# Editing a minibinder against metallo-beta-lactamase domain-containing protein 1

The target was metallo-beta-lactamase domain-containing protein 1 from Planctomycetota.

Target sequence: MDYRIISIGTLSHHELWPVEATARTAHATTTLIRSSGHTILVDPALPKQVLVPRLAERAGIGPSEVTHVFLTNFRPAHRWGLPAFTDARWLISEMERETIGKHLVEQLKESQDRSTQDILKQEIALLNRCEAAPDRLADQVDLFPLPGYTQGTCGLLLSQMNSTALIAGDAVATEEHLNQGRVLRGALDVAQARESLAEVVEIADVVVPGHDNVLLNPTRRRI

Starting binder sequence: NPDGRIDRKMARRLAEVVAYQLDIDDDEFVDRLVDLIVEEAGDQGPNATRLAILVLKRELLKYYNTDNGFARVFVNSFFGPLL

The two are predicted to dock like this:
């Protein structure tokens, strides 16, 4: 089992950035995992016009060589590139699929303008294509629920003999959120999100954040 | 409602959906989008929906104000199918 960062994500705005800073195009960090004949792309966040060339540069593969996509949550910023991976199985946590599906249907029933309806119908179609992820995606690659930012936010635990890496999604949004013990703004359940962040700090040697580069957990390196 | 009219409630829902799609956590910007949609598109009859989308696209390109090209790719990818 090995993993590689394909693209480092960012938030659109951060309270610690200079007030005059231009907003960024928010997108999640994209990670590629190879294990047991599975090629798993986590959060294909950039539009395909950017993501596909970057996948070639970083990993030497094209979209048809990706066997599985895993979404840490269903927010659009994690999946702008998703339609490029038509040959892959699209995996998401069962909780995220169910809770977001209900919300989208309710929003569609309440919408009255065509543009909102077209957006919501496309979102429902993408979600319907997604499957509930199994507890183990591949050897050394296991689901790790990290609820709070969304009800079904879910990471991947990457196990090696002497080290654990956790793809944390938005349970750990950036290096600053990890270091300050802060949850991402807009969490649906702040208390639950704090518990998930604490669990990441307790168990992981390496953290792949939702919107930042890979991090070493300082509390785990003392030993 | 397919009559092409957009009231403030519809404008807010559209602006909120677009902000959610682009992961924009900026309530003041969303409020400003609502005001501009109502002012520029609200009473335009059958063209109101299309004009609202054009207002949103214009304001998002100003909001990002970037030379790196990623913003244009995101905005064009999102709005292209809606126009």
């Amino acid at each position: 089992m090995d993993y590689r960062i394909i693209s480092i994500g960012t938030l659109s705005h951060h309270e610690l950035w200079p007030v005059e800073a231009t907003a960024r195009t928010a997108h999640a960090t994209t990670t590629l995992i190879r294990s047991s004949g599975h090629t798993i792309l986590v959060d294909p966040a950039l539009p395909k016009q950017v993501l596909v060339p970057r996948l070639a540069e970083r990993a030497g593969i094209g979209p048809s060589e990706v066997t599985h996509v895993f979404l840490t949550n269903f927010r659009p910023a994690h999946r702008w590139g998703l339609p490029a991976f038509t040959d892959a199985r699209w995996l998401i946590s069962e909780m995220e699929r169910e809770t977001i599906g209900k919300h989208l249907v309710e929003q569609l029933k309440e919408s009255q303008d065509r543009s909102t309806q077209d957006i919501l119908k496309q979102e429902i179609a993408l979600l319907n294509r997604c499957e509930a992820a199994p507890d183990r995606l591949a050897d050394q690659v296991d689901l790790f629920p990290l609820p709070g930012y969304t009800q079904g936010t879910c990471g991947l635990l990457l196990s090696q003999m002497n080290s654990t890496a956790l793809i944390a999604g938005d349970a750990v949004a950036t290096e600053e959120h990890l270091n300050q013990g802060r949850v991402l703004r807009g969490a649906l359940d702040v208390a639950q999100a704090r518990e998930s962040l604490a669990e990441v700090v307790e168990i992981a040697d390496v953290v792949v954040p939702g919107h930042d580069n890979v991090l070493l957990n300082p509390t785990r390196r003392r030993i | 409602n397919p009559d092409g009219r957009i009231d403030r409630k519809m404008a807010r829902r559209l602006a909120e959906v677009v902000a959610y799609q682009l992961d924009i956590d900026d309530d003041e910007f969303v409020d400003r989008l609502v005001d501009l949609i109502v002012e520029e598109a609200g009473d335009q009859g059958p063209n109101a929906t299309r004009l609202a989308i054009l207002v949103l696209k214009r304001e998002l390109l100003k909001y990002y104000n970037t030379d790196n090209g990623f913003a244009r790719v995101f905005v064009n990818s999102f709005f292209g199918p809606l126009l």

All structures and binding outcomes here were predicted by a model, and none was measured in an experiment.

## 1. Mutant T49N

Thr49, in binder helix 3, rested against the target's Ser115. Changing it to asparagine was predicted to favor binding. Asn49 hydrogen-bonded to the backbone of target Arg114 and Ser115. These residues begin a helix, where backbone groups often lack partners, so the amide probably supplied one. T49N was carried forward into the parent sequence, the best design so far.

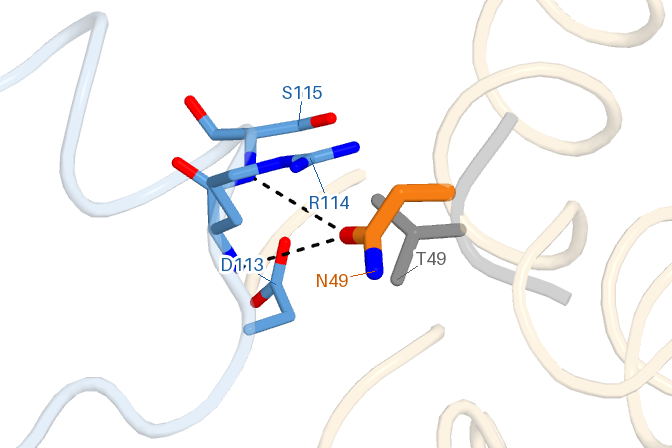
T49N beside target Asp113, Arg114 and Ser115, with the old side chain in gray, the new one in orange and target residues in blue. Here and below, any dashes link polar atoms that lie close in one sampled model; a bond that most other predictions lack is treated as absent in the text.

## 2. Mutant D25Y

Asp25, in a binder loop, formed a salt bridge with target Arg185. In the D25Y mutant, modelled binding was about as strong as in the parent sequence. Tyr25 lay against Arg185, made a backbone hydrogen bond with it, and hydrogen-bonded to target Arg75 and Tyr149. These contacts may have offset the lost charge pair. The edit was not kept.

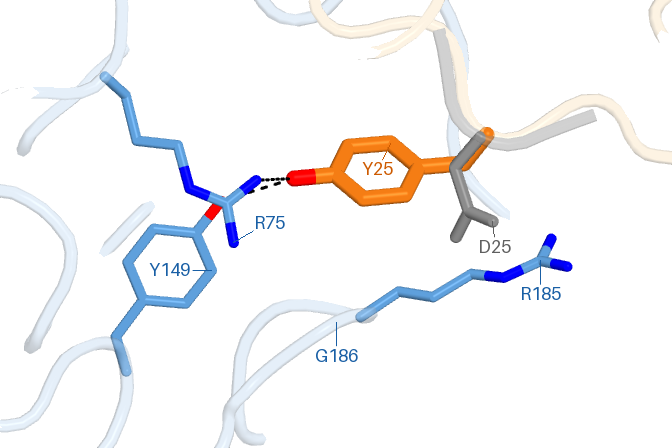
D25Y with target Arg75, Tyr149 and Arg185.

## 3. Mutant N1S

The binder's first residue, Asn1, shared a backbone-to-backbone hydrogen bond with target Gln112. The N1S mutant was expected to bind about as strongly as the parent sequence, which stayed unchanged. Ser1 made no lasting contact with the target, suggesting that the terminal bond contributed little.

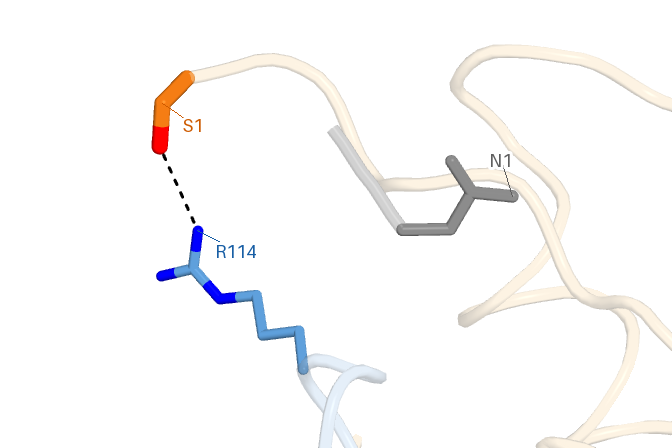
N1S near target Arg114, with the old binder overlaid on the new pose.

## 4. Mutant N1D

Aspartate next replaced binder Asn1, the backbone partner of target Gln112. This edit had an essentially neutral influence on predicted binding and was not kept. Asp1 found no stable partner, and binder Phe70 and Ser77 lost contact with target His27 and Pro47, respectively. The chain end was probably too mobile for its charge to matter.

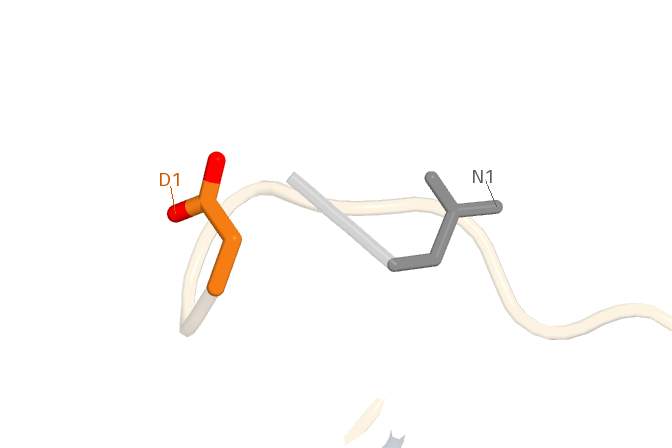
N1D, with the old binder overlaid on the new pose and no target residue close enough to draw.

## 5. Mutant V73T

Val73, in binder helix 4, only grazed target Val50. With threonine there, computed binding was about as strong as before, and the parent sequence stood. Thr73 sat against target Pro47, while binder Arg13 gained contacts with target Glu110. Threonine resembles valine in size and branching, which may explain the tolerance.

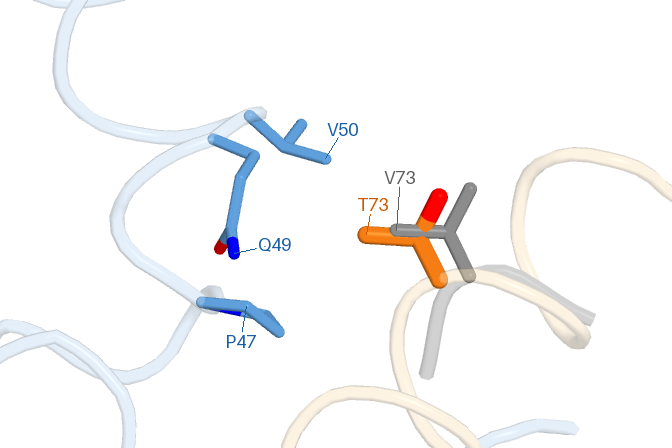
V73T with target Pro47, Gln49 and Val50.

## 6. Mutant M10Y

Met10, in binder helix 1, lay across target loop residues Gln112 and Asp113. The M10Y mutant was predicted to bind less strongly and was set aside. Tyr10 touched and hydrogen-bonded to Gln112 but left Asp113. Binder Asn1, Arg13 and Leu14 also lost contacts, including Arg13's salt bridge to target Glu110. The rigid ring probably fitted this loop less well than flexible methionine.

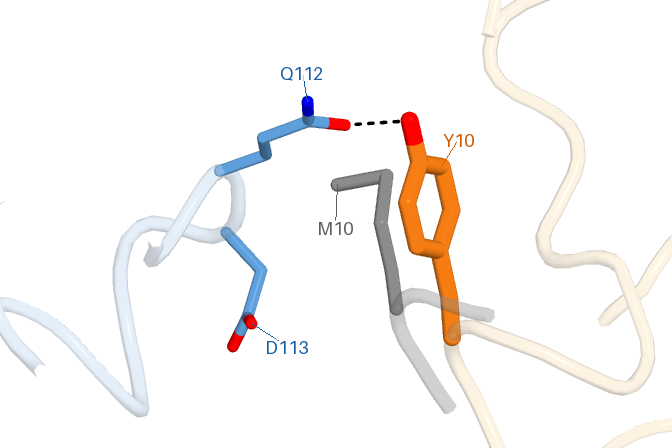
M10Y with target Gln112 and Asp113.

## 7. Mutant M10K

Lysine replaced the same binder methionine, which contacted target Gln112 and Asp113. This edit disfavored binding in the model, so Met10 stayed. Lys10 touched only Gln112 and formed no salt bridge with Asp113, while binder Asn1 and Asn49 each lost a hydrogen bond. Together with M10Y, this suggested that the site suited a side chain both flexible and nonpolar.

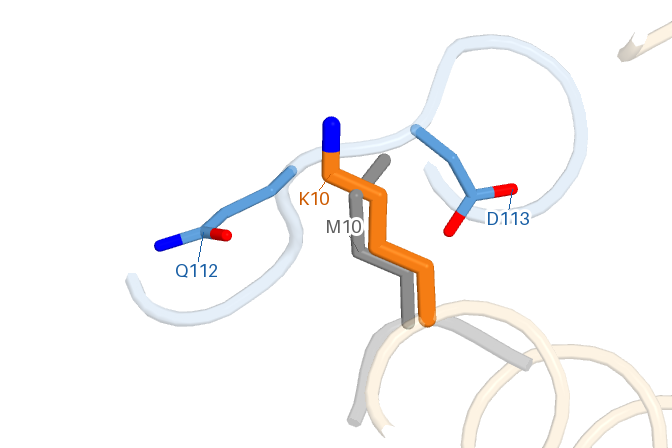
M10K with target Gln112 and Asp113.

## 8. Mutant L14V

Leu14, in binder helix 1, pressed against target Ser115. In the L14V mutant, predicted binding was far weaker than in the parent sequence. Val14 only brushed target Asp113 and Thr116. Binder Asn49 lost both its bonds to the target backbone, and binder Met10 left target Gln112. Leucine's longer reach probably helped seat this whole stretch, and it was retained.

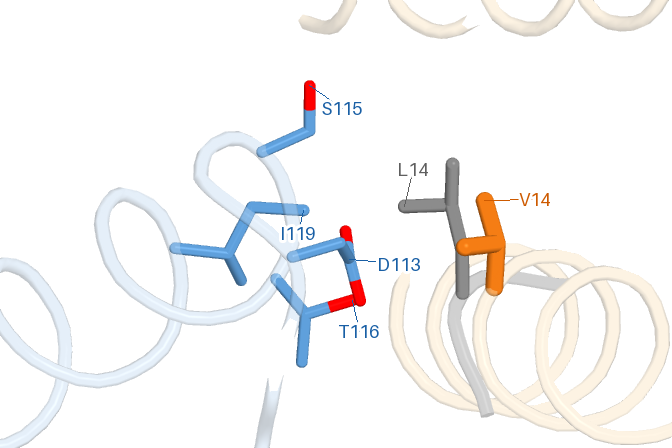
L14V with target Asp113, Ser115, Thr116 and Ile119.

## 9. Mutant Q21Y

Gln21, in binder helix 1, touched target Pro76 and Ile119 and hydrogen-bonded to target Glu123. The Q21Y mutant was expected to bind far less strongly and was dropped. Tyr21 preserved those local contacts, but binder Arg13 lost its salt bridge and binder Asn49 both its bonds to the target backbone. The bulky ring may have shifted the binder enough to break interactions elsewhere.

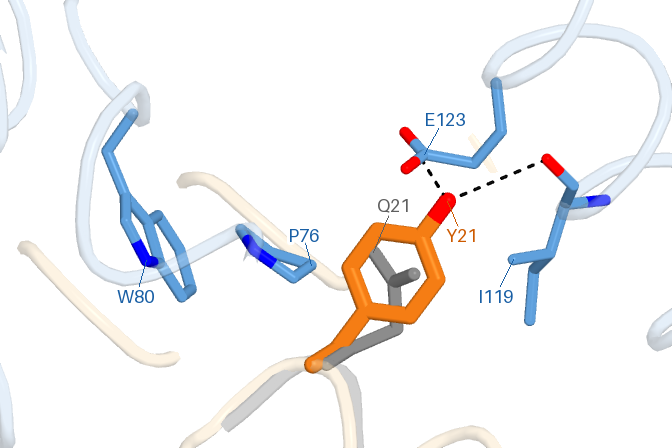
Q21Y with target Pro76, Trp80, Ile119 and Glu123.

## 10. Mutant D23N with F78Q

Binder loop residue Asp23 formed a salt bridge with target Arg75 and contacted target Ser12, Ala26 and Ala77. Phe78, in binder helix 4, leaned on target Trp80. Together, D23N and F78Q were predicted to disfavor binding, and neither was kept. Asn23 bonded to the Ala26 backbone but lost Arg75 and Ser12, while Gln78 still touched Trp80. The missing charge, the missing aromatic ring or both could have been responsible.

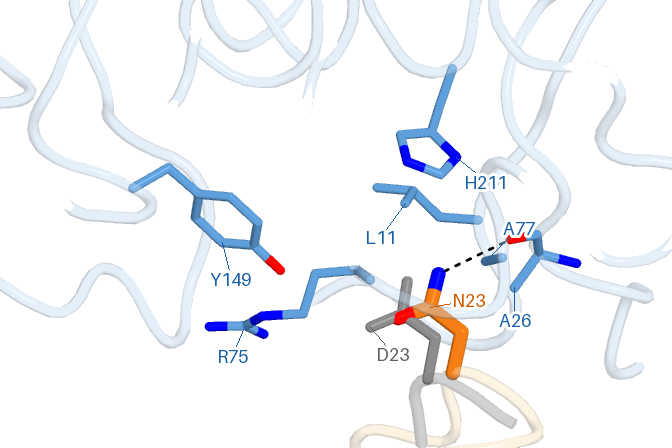
D23N with nearby target residues, including Ala26, Arg75 and Ala77.

## 11. Mutant L14I with D25L

Binder Leu14 met target Ser115, and binder Asp25 paired with target Arg185. With L14I and D25L together, modelled binding was weaker than in the parent sequence, which was retained. Ile14 contacted target Asp113 instead, and Leu25 only skimmed target Ser12, His13 and Arg185. Binder Asn49 lost its bonds to the target backbone, as with L14V. That hinted that beta-branched residues fitted position 14 poorly, although the lost salt bridge may also have mattered.

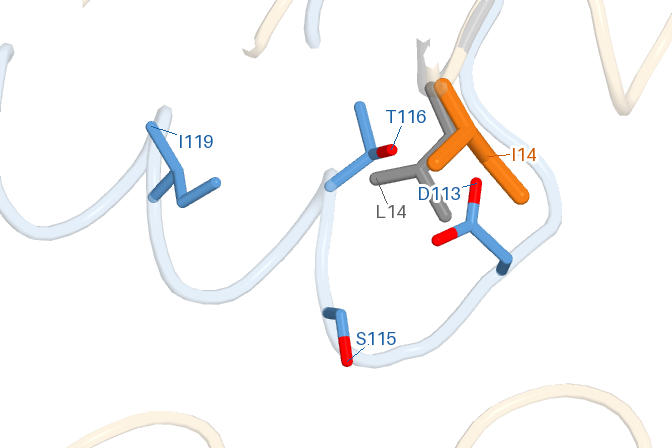
L14I with target Asp113, Ser115, Thr116 and Ile119.

## 12. Mutant N1Y with N49F

Binder Asn1 bonded to the target backbone at Gln112, and binder Asn49 did so at Arg114 and Ser115. The mutant carrying N1Y and N49F was predicted to bind far less strongly and was discarded. Tyr1 hydrogen-bonded to Gln112, while Phe49 merely rested on target Asp113, and binder Met10 and Arg13 lost contacts. Phenylalanine cannot reproduce the amide's hydrogen bonds, a plausible cause, though neither edit was tested alone.

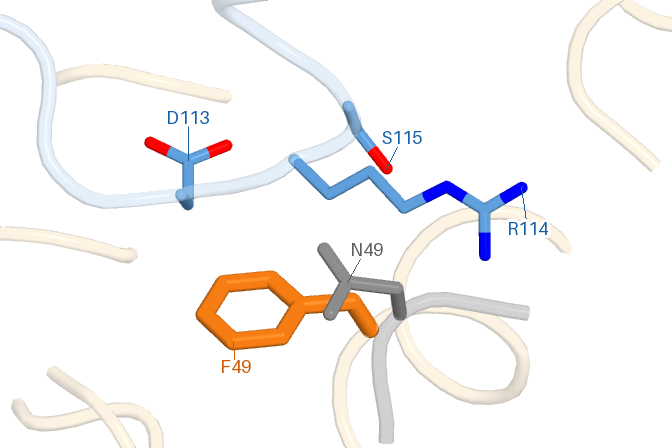
N49F with target Asp113, Arg114 and Ser115.

## 13. Mutant Y64Q

Tyr64, in binder helix 3, covered target loop residues Ala23, Arg24 and Thr25. Changing it to glutamine disfavored computed binding, so tyrosine stayed. Gln64 hydrogen-bonded to Thr25 but gave up the broader packing, and binder Asn1 and Ser77 lost contacts. In this parent sequence, the polar bond apparently did not repay those losses.

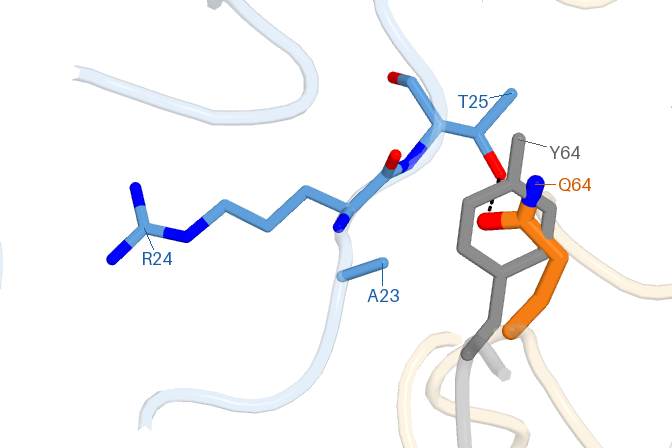
Y64Q with target Ala23, Arg24 and Thr25.

## 14. Mutant Y20E

Tyr20, in binder helix 1, lay against target Arg75 and Pro76. In the Y20E mutant, predicted binding was weaker than in the parent sequence. Glu20 made only glancing contact with target Arg75, His103 and Gln107 and formed no salt bridge. Despite the nearby positive charge, this patch seemed to prefer a broad ring. The edit was dropped.

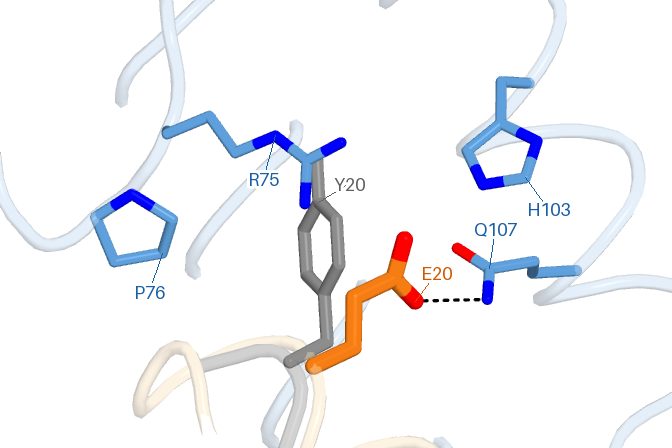
Y20E with target Arg75, Pro76, His103 and Gln107.

## 15. Mutant L22F with I53L

Leu22, in binder helix 1, touched target Trp80, and Ile53, in binder helix 3, touched target Ser115. The mutant combining L22F and I53L was expected to bind more strongly, and both edits joined the parent sequence. Each new residue kept the same partner, so the contacts alone did not explain the gain. Phenylalanine may have matched the tryptophan ring better, or leucine may have suited the helix better, but their effects were not separated.

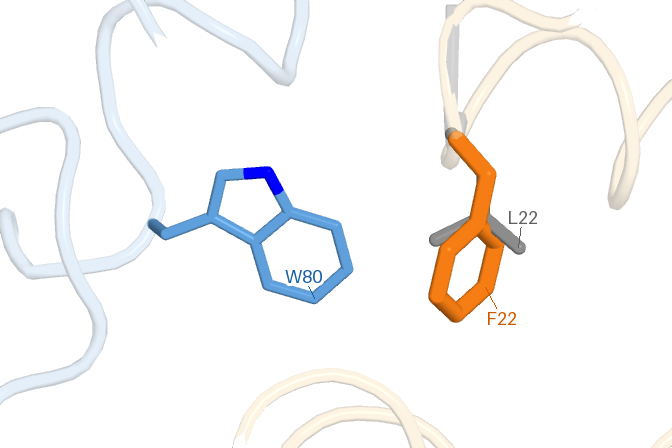
L22F with target Trp80.

## 16. Mutant Y64Q in the new parent sequence

Binder Tyr64 still spanned target Ala23, Arg24 and Thr25 when glutamine replaced it again. This time the edit had a roughly neutral influence on predicted binding, and it was not kept. Gln64 again bonded to Thr25, but binder Asn1 regained its bond to target Gln112. Since the local change matched that in mutant 13, the cost of losing the ring seemed to depend on the surrounding sequence.

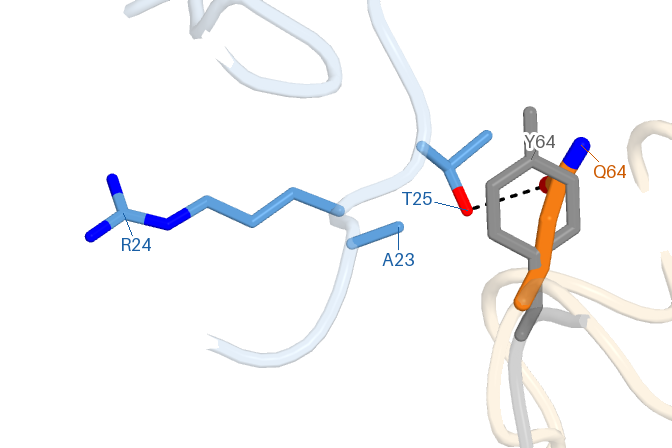
Y64Q with target Ala23, Arg24 and Thr25.

## 17. Mutant R5D

Arg5, in the binder's opening loop, had no persistent contact with the target. In the R5D mutant, modelled binding was stronger than in the parent sequence, and the edit was carried forward. Asp5 had no regular partner either, but binder Pro2 settled against target Asp113 and Arg114, and binder Arg13 bonded to the backbone of target Glu110. The charge reversal probably acted indirectly, perhaps by reshaping the loop or easing repulsion from Arg114.

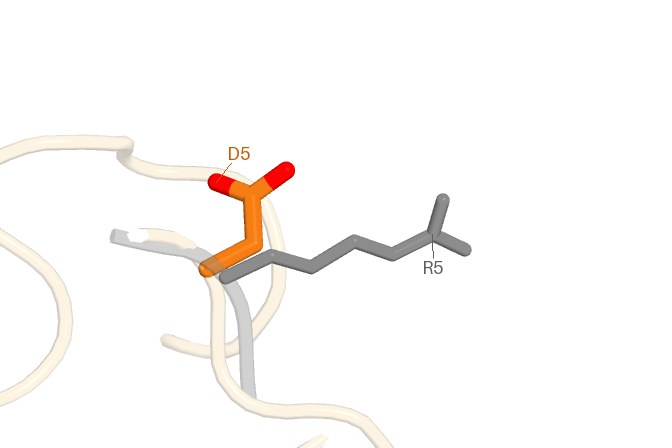
R5D, with no target residue close enough to draw.

## 18. Mutant N1T with N49K

Binder Asn1 now only grazed target Gln112, while binder Asn49 hydrogen-bonded to the backbone of target Arg114 and Ser115 and to the serine's side chain. Together, N1T and N49K were predicted to disfavor binding, and neither was kept. Thr1 remained marginal. Lys49 stayed against both target residues and gained a salt bridge with target Asp118, but lost the amide's bonds to the target backbone. Since single edits at position 1 had been neutral, that loss was the likelier cause, though it was not isolated.

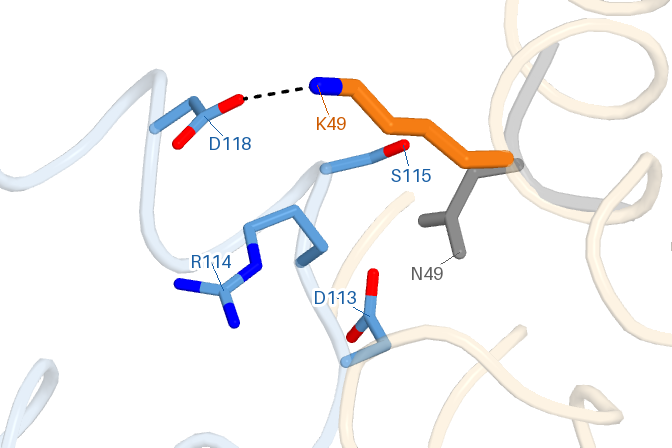
N49K with target Asp113, Arg114, Ser115 and Asp118.

## The best design

Mutant 17 was the best overall, carrying R5D, L22F, T49N and I53L. It was predicted to bind far better than the starting design, and its interface was modelled with confidence.

Final sequence: NPDGDIDRKMARRLAEVVAYQFDIDDDEFVDRLVDLIVEEAGDQGPNANRLALLVLKRELLKYYNTDNGFARVFVNSFFGPLL

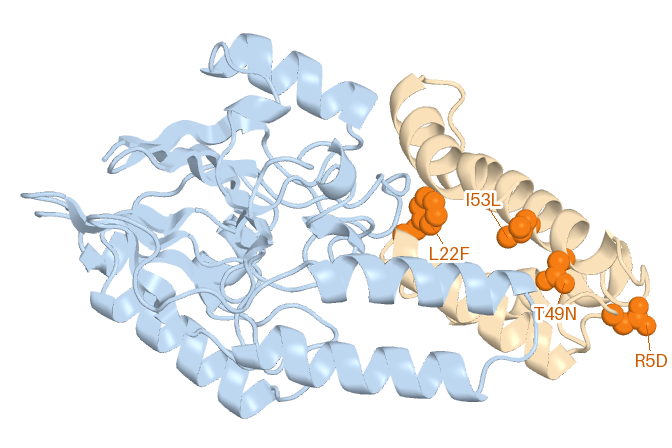
The whole final complex, with the target in pale blue, the binder in pale orange and side chains that differ from the start as orange spheres.

## What this target wanted from a binder

The predictions favored a close fit around the start of the target helix at Arg114 and Ser115. On the binder, this meant a small hydrogen-bonding amide at position 49, supported by leucine at 14 and flexible, nonpolar methionine at 10. Every large predicted loss coincided with losing Asn49's bonds to the target backbone.

Elsewhere, the predictions favored an aromatic ring at binder position 20 against target Arg75 and Pro76, and a slender hydrogen-bonding side chain at 21 for target Glu123. The best design combined Phe22 with Leu53 and had an acidic residue at 5. It also kept Asp23 for target Arg75 and Phe78 for target Trp80, which were tested only together. Binder Phe70 and Phe74 covered the nonpolar patch around target Leu46 but were never varied. Binder positions 1, 25 and 73 tolerated the single edits tried, while the value of Tyr64 depended on context.

The predictions argued against beta-branched residues at binder position 14, tyrosine at 10 or 21, lysine at 10, glutamate at 20 and, less directly, phenylalanine or lysine at 49. A new hydrogen bond or a seemingly complementary charge was generally not enough when it came at the cost of the existing fit.